A tryptophan on a helix near the C-terminus is the most distinctive residue of this site, on a YbjN domain-containing protein from Rhodopirellula baltica. The binder is a helical minibinder of 81 residues. Every structure here is a computer model, and every effect on binding is predicted from such models rather than measured.

Target sequence: MEPFVPAIWNVLHDGGIQRIEGTIPGDIHVHVSIEYLRERFGDEGDTIIVTLFDCDVFSHRLNNAEHAVSDLTAIANESLTILSTEMEGPLCRVFTGVGVLEVRCDGGAISLDSGRNVSLEELISVAEAYLDEWELRSKSSR

Starting binder: SIEEVFYEVEYDLNMMIARFALEPNSGRIVRDFYEESGYEDRVEEFFEEHGGEFTEEEFDEFYDDLMDDLWDELEELVEEQ

This is the structural model for those sequences.
């Protein structure tokens, strides 16, 4: 069974990290822009927020860099795209195409920038519904 | 423009992968697919062959062939698990 935090990142595939708030160690709020999912919730707004509880590791290392960057503002300014995850012990490694974001925390939660809380199961269901519709459109327009 | 074609291909590629990305432990396969797909080279070759000028029919045929190949490649990677 996949741990809850990696599953959050996985469902946000192709999402862009727009803003990161919080402190390390502590709670981190990651604002993710992912239009094809966000627009299906009707609430006014344009981001999905991932809250990571009690983070003691949050850093990004570019593929060719010798050292990771831990400054949250600097990481957010990279405009990173979420691709996929893997676990390395307690560490969640988030692949971004240009590097790896490493996260260690005690759990997470999902909300919309409207303030609405969203369960992981709900977000996955919304994603699956969109992908079903996209797949039908792709086959029909051929 | 070539940039517009890259955006279209990349969007559809991301959607193809998004369903698989929902599966547990998908991360290495997703990364391998992006690295092995060769879609960038395919788009560049199409533009070189046509000098940057092509009909809607030429593009539609290229696009359909590319998407079919990408689906096949993804399916092969998934089956190798």

The binder's first helix lies against that tryptophan, W134, and the target's Y130, L131, H13 and D14. Its second helix meets the target strands carrying L83, S84, E86 and F95. Each mutant is compared with the template, the best design so far, and substitutions always refer to the binder.

## Mutant 1: A21->V and L22->M

With A21->V and L22->M applied, predicted binding is about the same. On the first helix, A21 rests against the target's H13. Valine also reaches the target's N10 and S84, and its backbone hydrogen-bonds to N10. Methionine at 22 trades leucine's packing on the target's V11 for glancing contacts. Gain and loss may cancel, and neither substitution is kept.

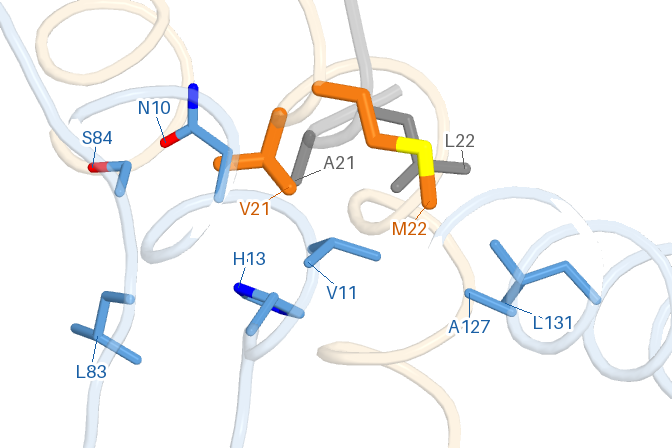
A21->V and L22->M near the target's N10, V11, H13 and S84, with old side chains gray, new ones orange and target residues blue. The close-ups each come from a single predicted structure, whose polar contacts are dashed; the discussion ignores those that don't recur across predictions.

## Mutant 2: M15->Y and A18->Q

M15->Y with A18->Q is a step backward in predicted binding. In the template, M15 fits among the target's aromatic Y36, Y130 and W134, while A18 lies against its L131. The mutant cannot be placed reliably. Either a rigid ring or a longer polar side chain could crowd this hydrophobic patch.

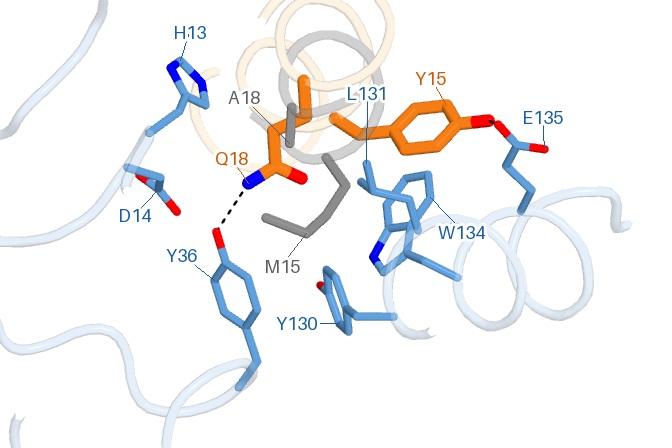
M15->Y and A18->Q with the target's Y36, Y130, L131 and W134.

## Mutant 3: A21->I

Should A21->I be made, recognition of the target is expected to stay much as it is. Isoleucine extends alanine's contact with the target's H13 to N10 and S84. The binder's P24 gains backbone hydrogen bonds to the target's T85 and E86, but L22 stops packing on the target's V11. This looks like an even trade, so alanine stays.

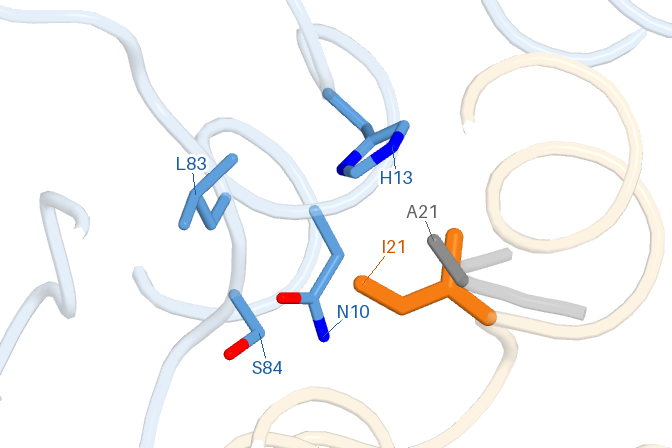
A21->I beside the target's N10, H13 and S84.

## Mutant 4: R19->V

For R19->V, the computed verdict is detrimental. On the first helix, R19 packs on the target's L131, hydrogen-bonds to that residue's backbone and forms a salt bridge with the target's D132. Valine has neither the reach nor the charge, which probably explains why no dependable binding mode emerges.

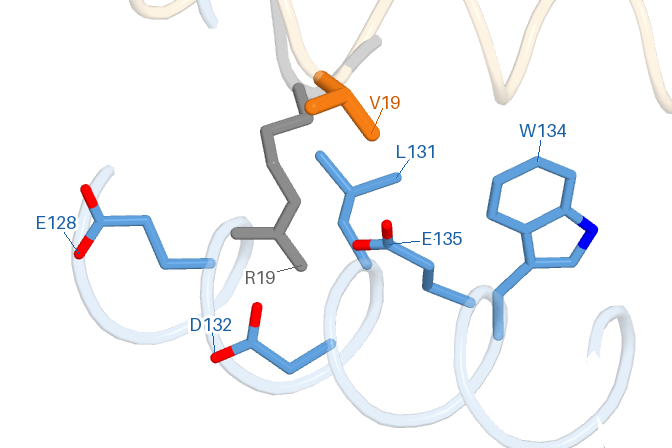
R19->V facing the target's L131, D132 and E135.

## Mutant 5: E23->L

E23->L makes no real difference to predicted binding. Position 23 lies in the loop after the first helix, where glutamate and leucine alike only graze the target's N10. There seems to be little for a hydrophobic side chain to bury here, and the template stands.

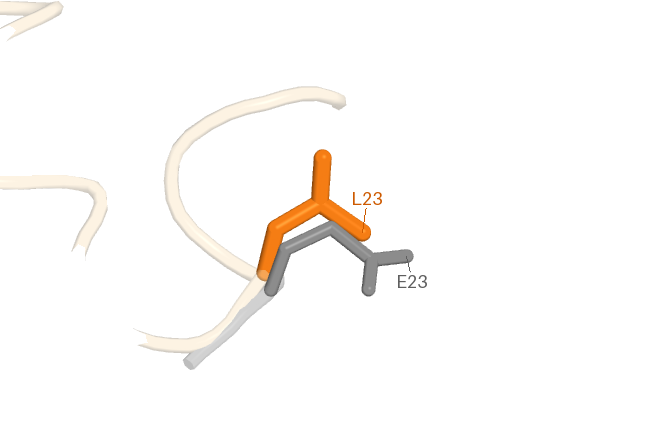
E23->L, with no target residue close enough to be drawn.

## Mutant 6: L22->V

With L22->V applied, binding is predicted to weaken. L22 packs on the target's V11, and the valine mutant's placement is uncertain. Since methionine is tolerated in mutant 1, length may matter: valine is shorter than both, and also less suited to a helix.

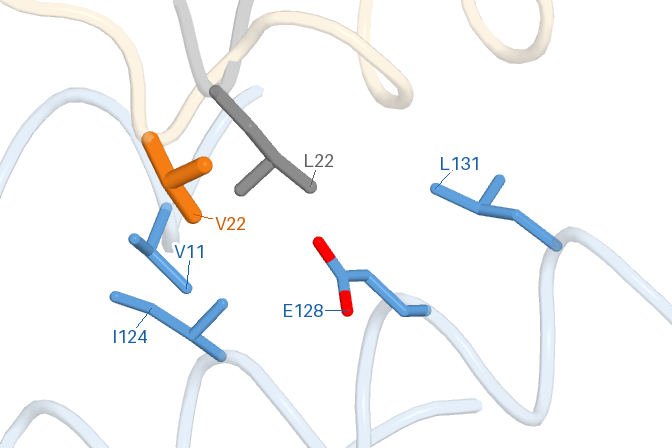
L22->V near the target's V11, E128 and L131.

## Mutant 7: A21->M and M67->R

A21->M with M67->R falls behind the template in modelled binding, and yields no trustworthy complex. Methionine may be too long for the space alanine occupies beside the target's H13. On the fourth helix, M67 brushes the target's R142, so arginine could bring like charges together. Either substitution might be responsible.

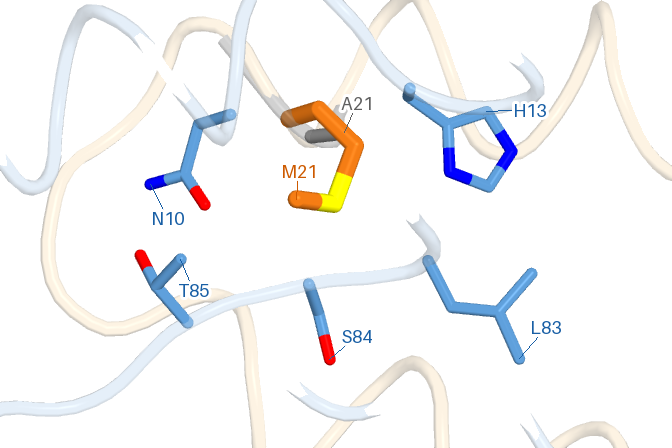
A21->M with the target's N10, H13 and S84.

## Mutant 8: M16->L

If M16->L is made, predicted recognition deteriorates. On the first helix, M16 lies against the target's W134, and with leucine the model cannot settle on an arrangement. Both are hydrophobic, but a flexible, unbranched methionine probably follows the flat indole ring better.

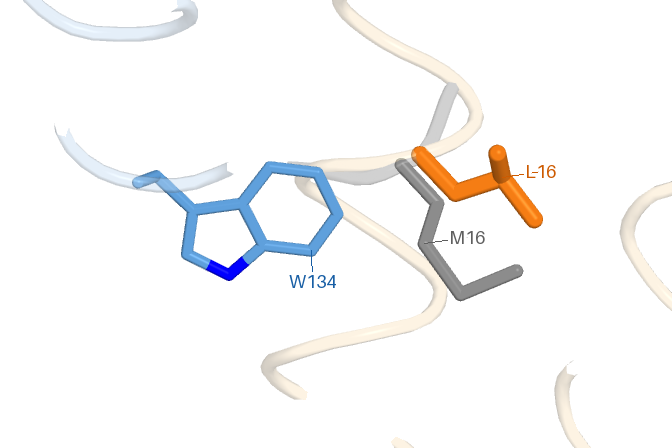
M16->L next to the target's W134.

## Mutant 9: R19->I and R28->Y

The computed verdict on R19->I with R28->Y is unfavorable, with no clear docking position. The pair removes R19's salt bridge to the target's D132 and, on the second helix, R28's to the target's E86. Given mutant 4, losing R19 could be enough, so this says little about R28 itself.

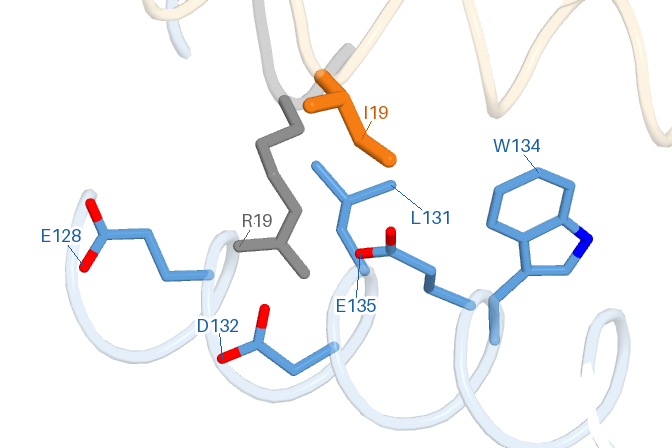
R19->I with the target's L131, D132 and E135.

## Mutant 10: E23->V

E23->V leaves predicted binding essentially unchanged. Valine, like glutamate, only skims the target's N10. Elsewhere, the binder's N14 loses its hold on the target's D14, and M16 its packing on the target's W134. The contacts do not explain why these losses cost so little. E23 stays.

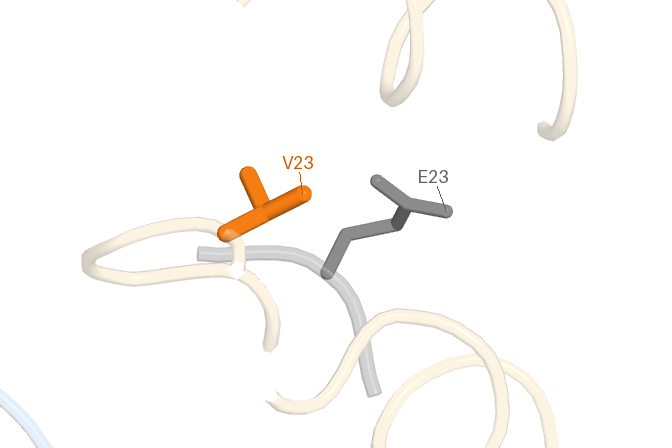
E23->V, with no target residue near enough to show.

## Mutant 11: Y34->N

With Y34->N applied, binding is expected to be maintained. On the second helix, Y34 packs on the target's L83, which the smaller asparagine hardly reaches. The binder's D64 gains a salt bridge to the target's R142, while N14 loses its hydrogen bond to the target's D14. The ring appears dispensable, though the template is unchanged.

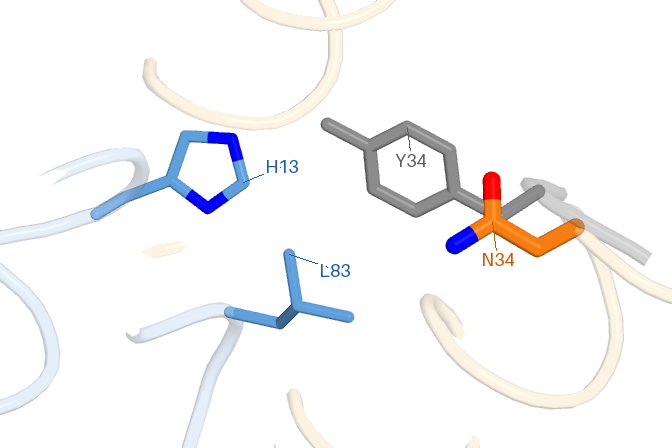
Y34->N near the target's H13 and L83.

## Mutant 12: R19->N and E23->L

R19->N with E23->L is a setback for predicted binding, and the complex is poorly defined. E23->L is neutral alone, which points to position 19. Asparagine can hydrogen-bond, but it is short and uncharged, so it probably cannot both cover the target's L131 and pair with its D132.

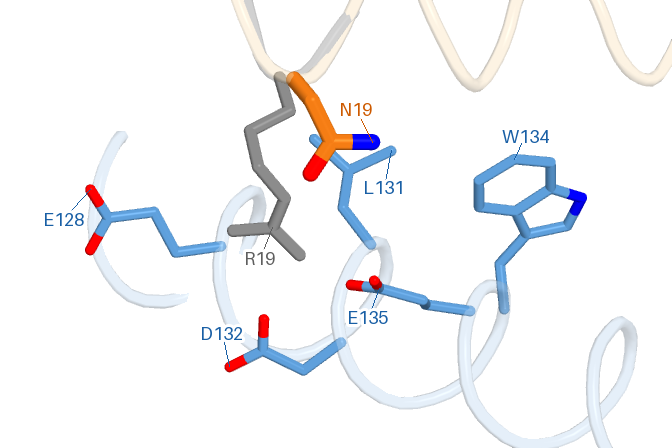
R19->N facing the target's L131 and D132.

## Mutant 13: A21->Y

Should A21->Y be made, recognition is predicted to suffer. Alanine sits against the target's H13, and the tyrosine mutant finds no convincing fit. The space that accepts valine and isoleucine is presumably too tight for an aromatic ring.

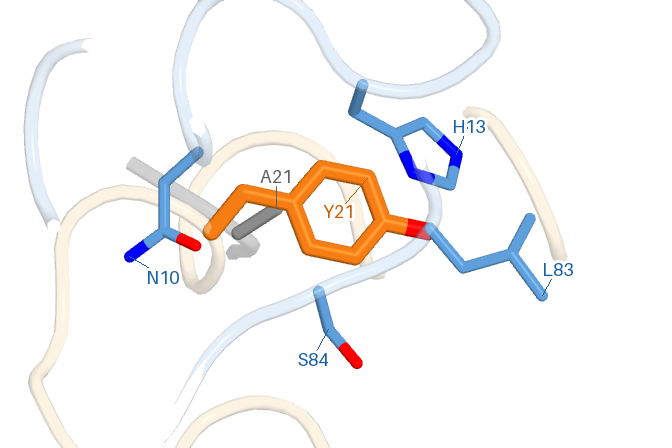
A21->Y among the target's N10, H13, L83 and S84.

## Mutant 14: D12->L and A21->L

For D12->L with A21->L, the modelled verdict is detrimental, and the binder's position is unresolved. On the first helix, D12 packs on the target's W134 and hydrogen-bonds to it, a bond leucine's side chain cannot make. At 21, leucine branches farther out than isoleucine and may fit less well beside the target's H13. The two effects cannot be separated.

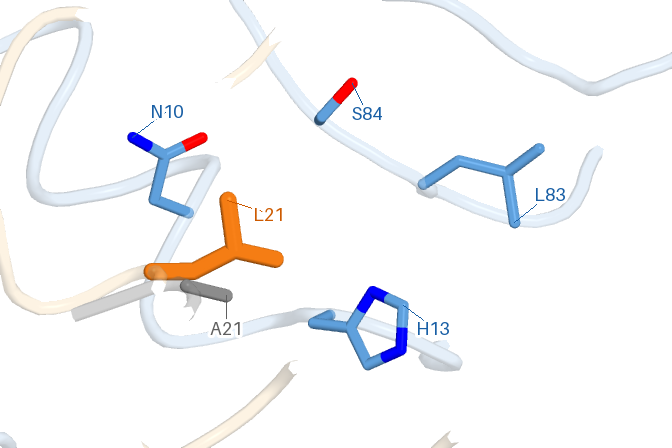
A21->L beside the target's N10, H13 and S84.

## Mutant 15: I17->L

I17->L makes predicted binding much stronger. On the first helix, isoleucine packs on the target's H13, whereas leucine only grazes it. The gains lie farther along the binder: A21's backbone and S26 hydrogen-bond to the target's S84, and N25 packs on the target's E86.

Leucine suits a helix better, and its shape may let the following loop settle against the target strand. The local contact alone does not explain the result. This mutant becomes the template.

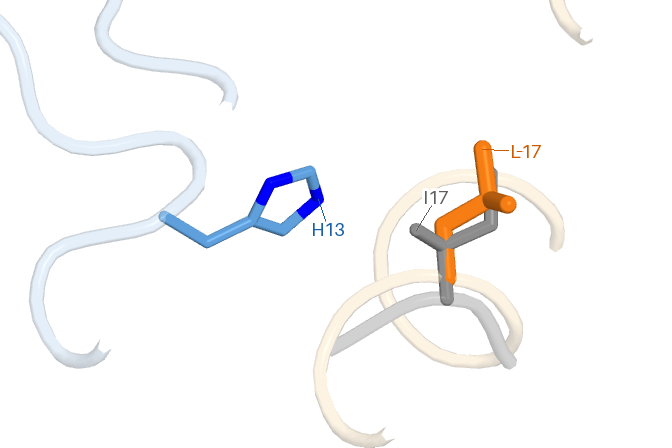
I17->L next to the target's H13.

## Mutant 16: N14->Q and E53->N

With N14->Q and E53->N applied, predicted binding is enhanced. The binder's N14 hydrogen-bonds to the target's D14. The longer glutamine bonds to the target's H13 instead, while keeping the packing on D14 and its own backbone bond to H13. The binder's M15 now also packs on the target's D14, though Y34 leaves the target's L83 and the binder's E10 comes near the like-charged D14.

Position 53, in a loop, makes no lasting target contact with either side chain. Glutamine is thus the likelier cause, but neither substitution is tested alone. Both enter the template.

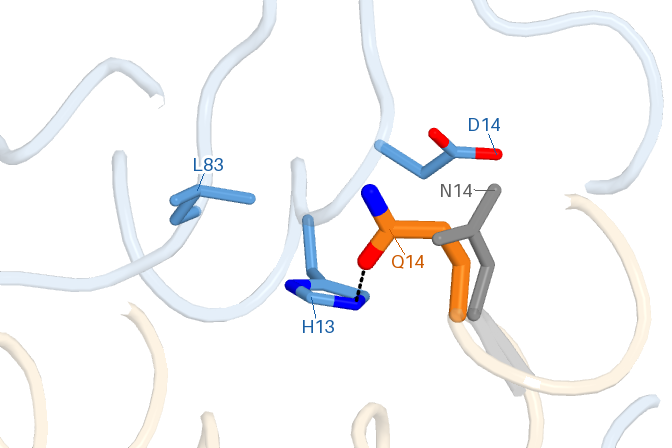
N14->Q with the target's H13 and D14.

## Mutant 17: E10->N and R31->L

E10->N with R31->L is a large step backward in predicted binding. Asparagine at 10 removes the like-charge pairing with the target's D14 but makes no stable contact of its own. On the second helix, R31 spans the target's L83 and F95, while leucine reaches only F95. M15 also loses its packing on the target's D14, and N25 on the target's E86. Arginine's long aliphatic stem may be what is missed, though either substitution could contribute.

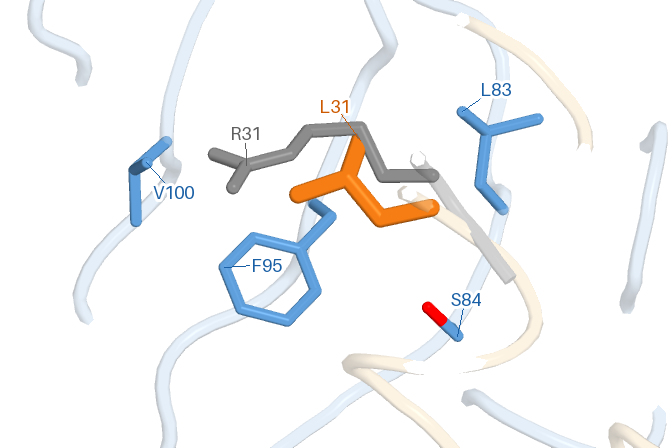
R31->L near the target's L83 and F95.

## Mutant 18: L17->Q

If L17->Q is made, predicted recognition deteriorates sharply. Where leucine only brushes the target's H13, glutamine packs on it and hydrogen-bonds to both H13 and the backbone of the target's L83. But the binder shifts. Despite new contacts with the target's E86 and R142, the binder's Y11 and D12 lose their hydrogen bonds to the target's Y130 and W134. Satisfying the polar amide plausibly pulls the first helix out of register, so L17 stays.

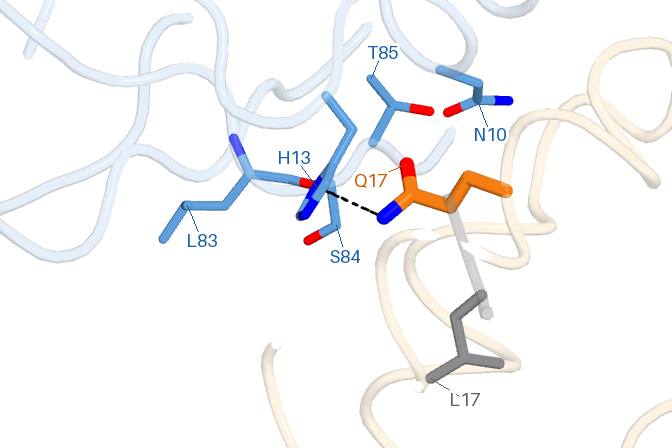
L17->Q near the target's H13 and L83, with the old binder laid onto the new pose.

## Mutant 19: L17->V and R19->Q

For L17->V with R19->Q, the computed verdict is strongly detrimental, and no credible complex forms. In this template, R19 packs on the target's L131 and forms salt bridges with its D132 and E135, which neutral glutamine cannot do. Valine, near the target's H13, restores the beta-branching of the original isoleucine. Both substitutions may hurt.

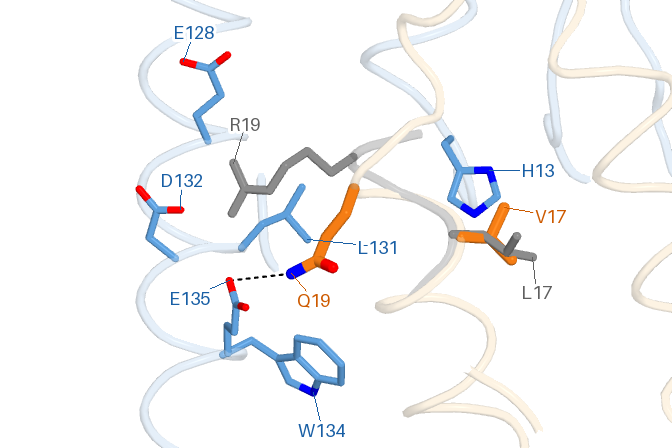
L17->V and R19->Q with the target's H13, L131, D132 and E135.

## The best design

The best design is mutant 16, which carries I17->L, N14->Q and E53->N. Its interface is modelled with confidence, and its predicted binding is far better than that of the starting binder.

Final binder: SIEEVFYEVEYDLQMMLARFALEPNSGRIVRDFYEESGYEDRVEEFFEEHGGNFTEEEFDEFYDDLMDDLWDELEELVEEQ

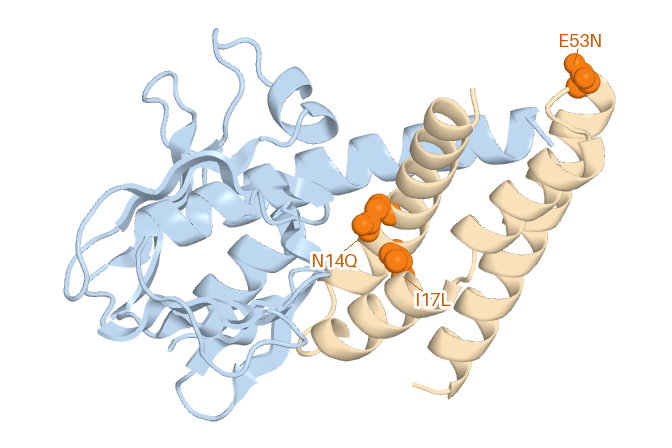
The final complex, with the target pale blue, the binder pale orange and side chains that differ from the start as orange spheres.

## What this target wants

The predictions favor a first helix fitted closely to the target's aromatic patch. The binder's M15 sits among the target's Y36, Y130 and W134, its M16, D12 and W71 surround W134, and its Y11 hydrogen-bonds to Y130. Position 19 favors arginine, long enough to cover the target's L131 and charged to meet D132 and E135. Every mutant lacking it fares worse.

Around the target's H13, the models favor leucine at binder position 17, probably glutamine at 14, and alanine or a beta-branched residue at 21, with the small A18 retained. Position 22 appears to need a hydrophobic side chain of at least leucine's length near the target's V11. The binder's N25, S26 and G27 hydrogen-bond along the target's S84 to M87, while R28 pairs with the target's E86 and R31 covers its L83 and F95. These arginines seem worth keeping, though neither is changed alone. Positions 23 and 34 tolerate the single substitutions tried.

The predictions argue against glutamine at 17, an aromatic ring at 21, valine at 22 and leucine at 16. Above all, they favor preserving the seating of the first helix over adding local contacts that displace it.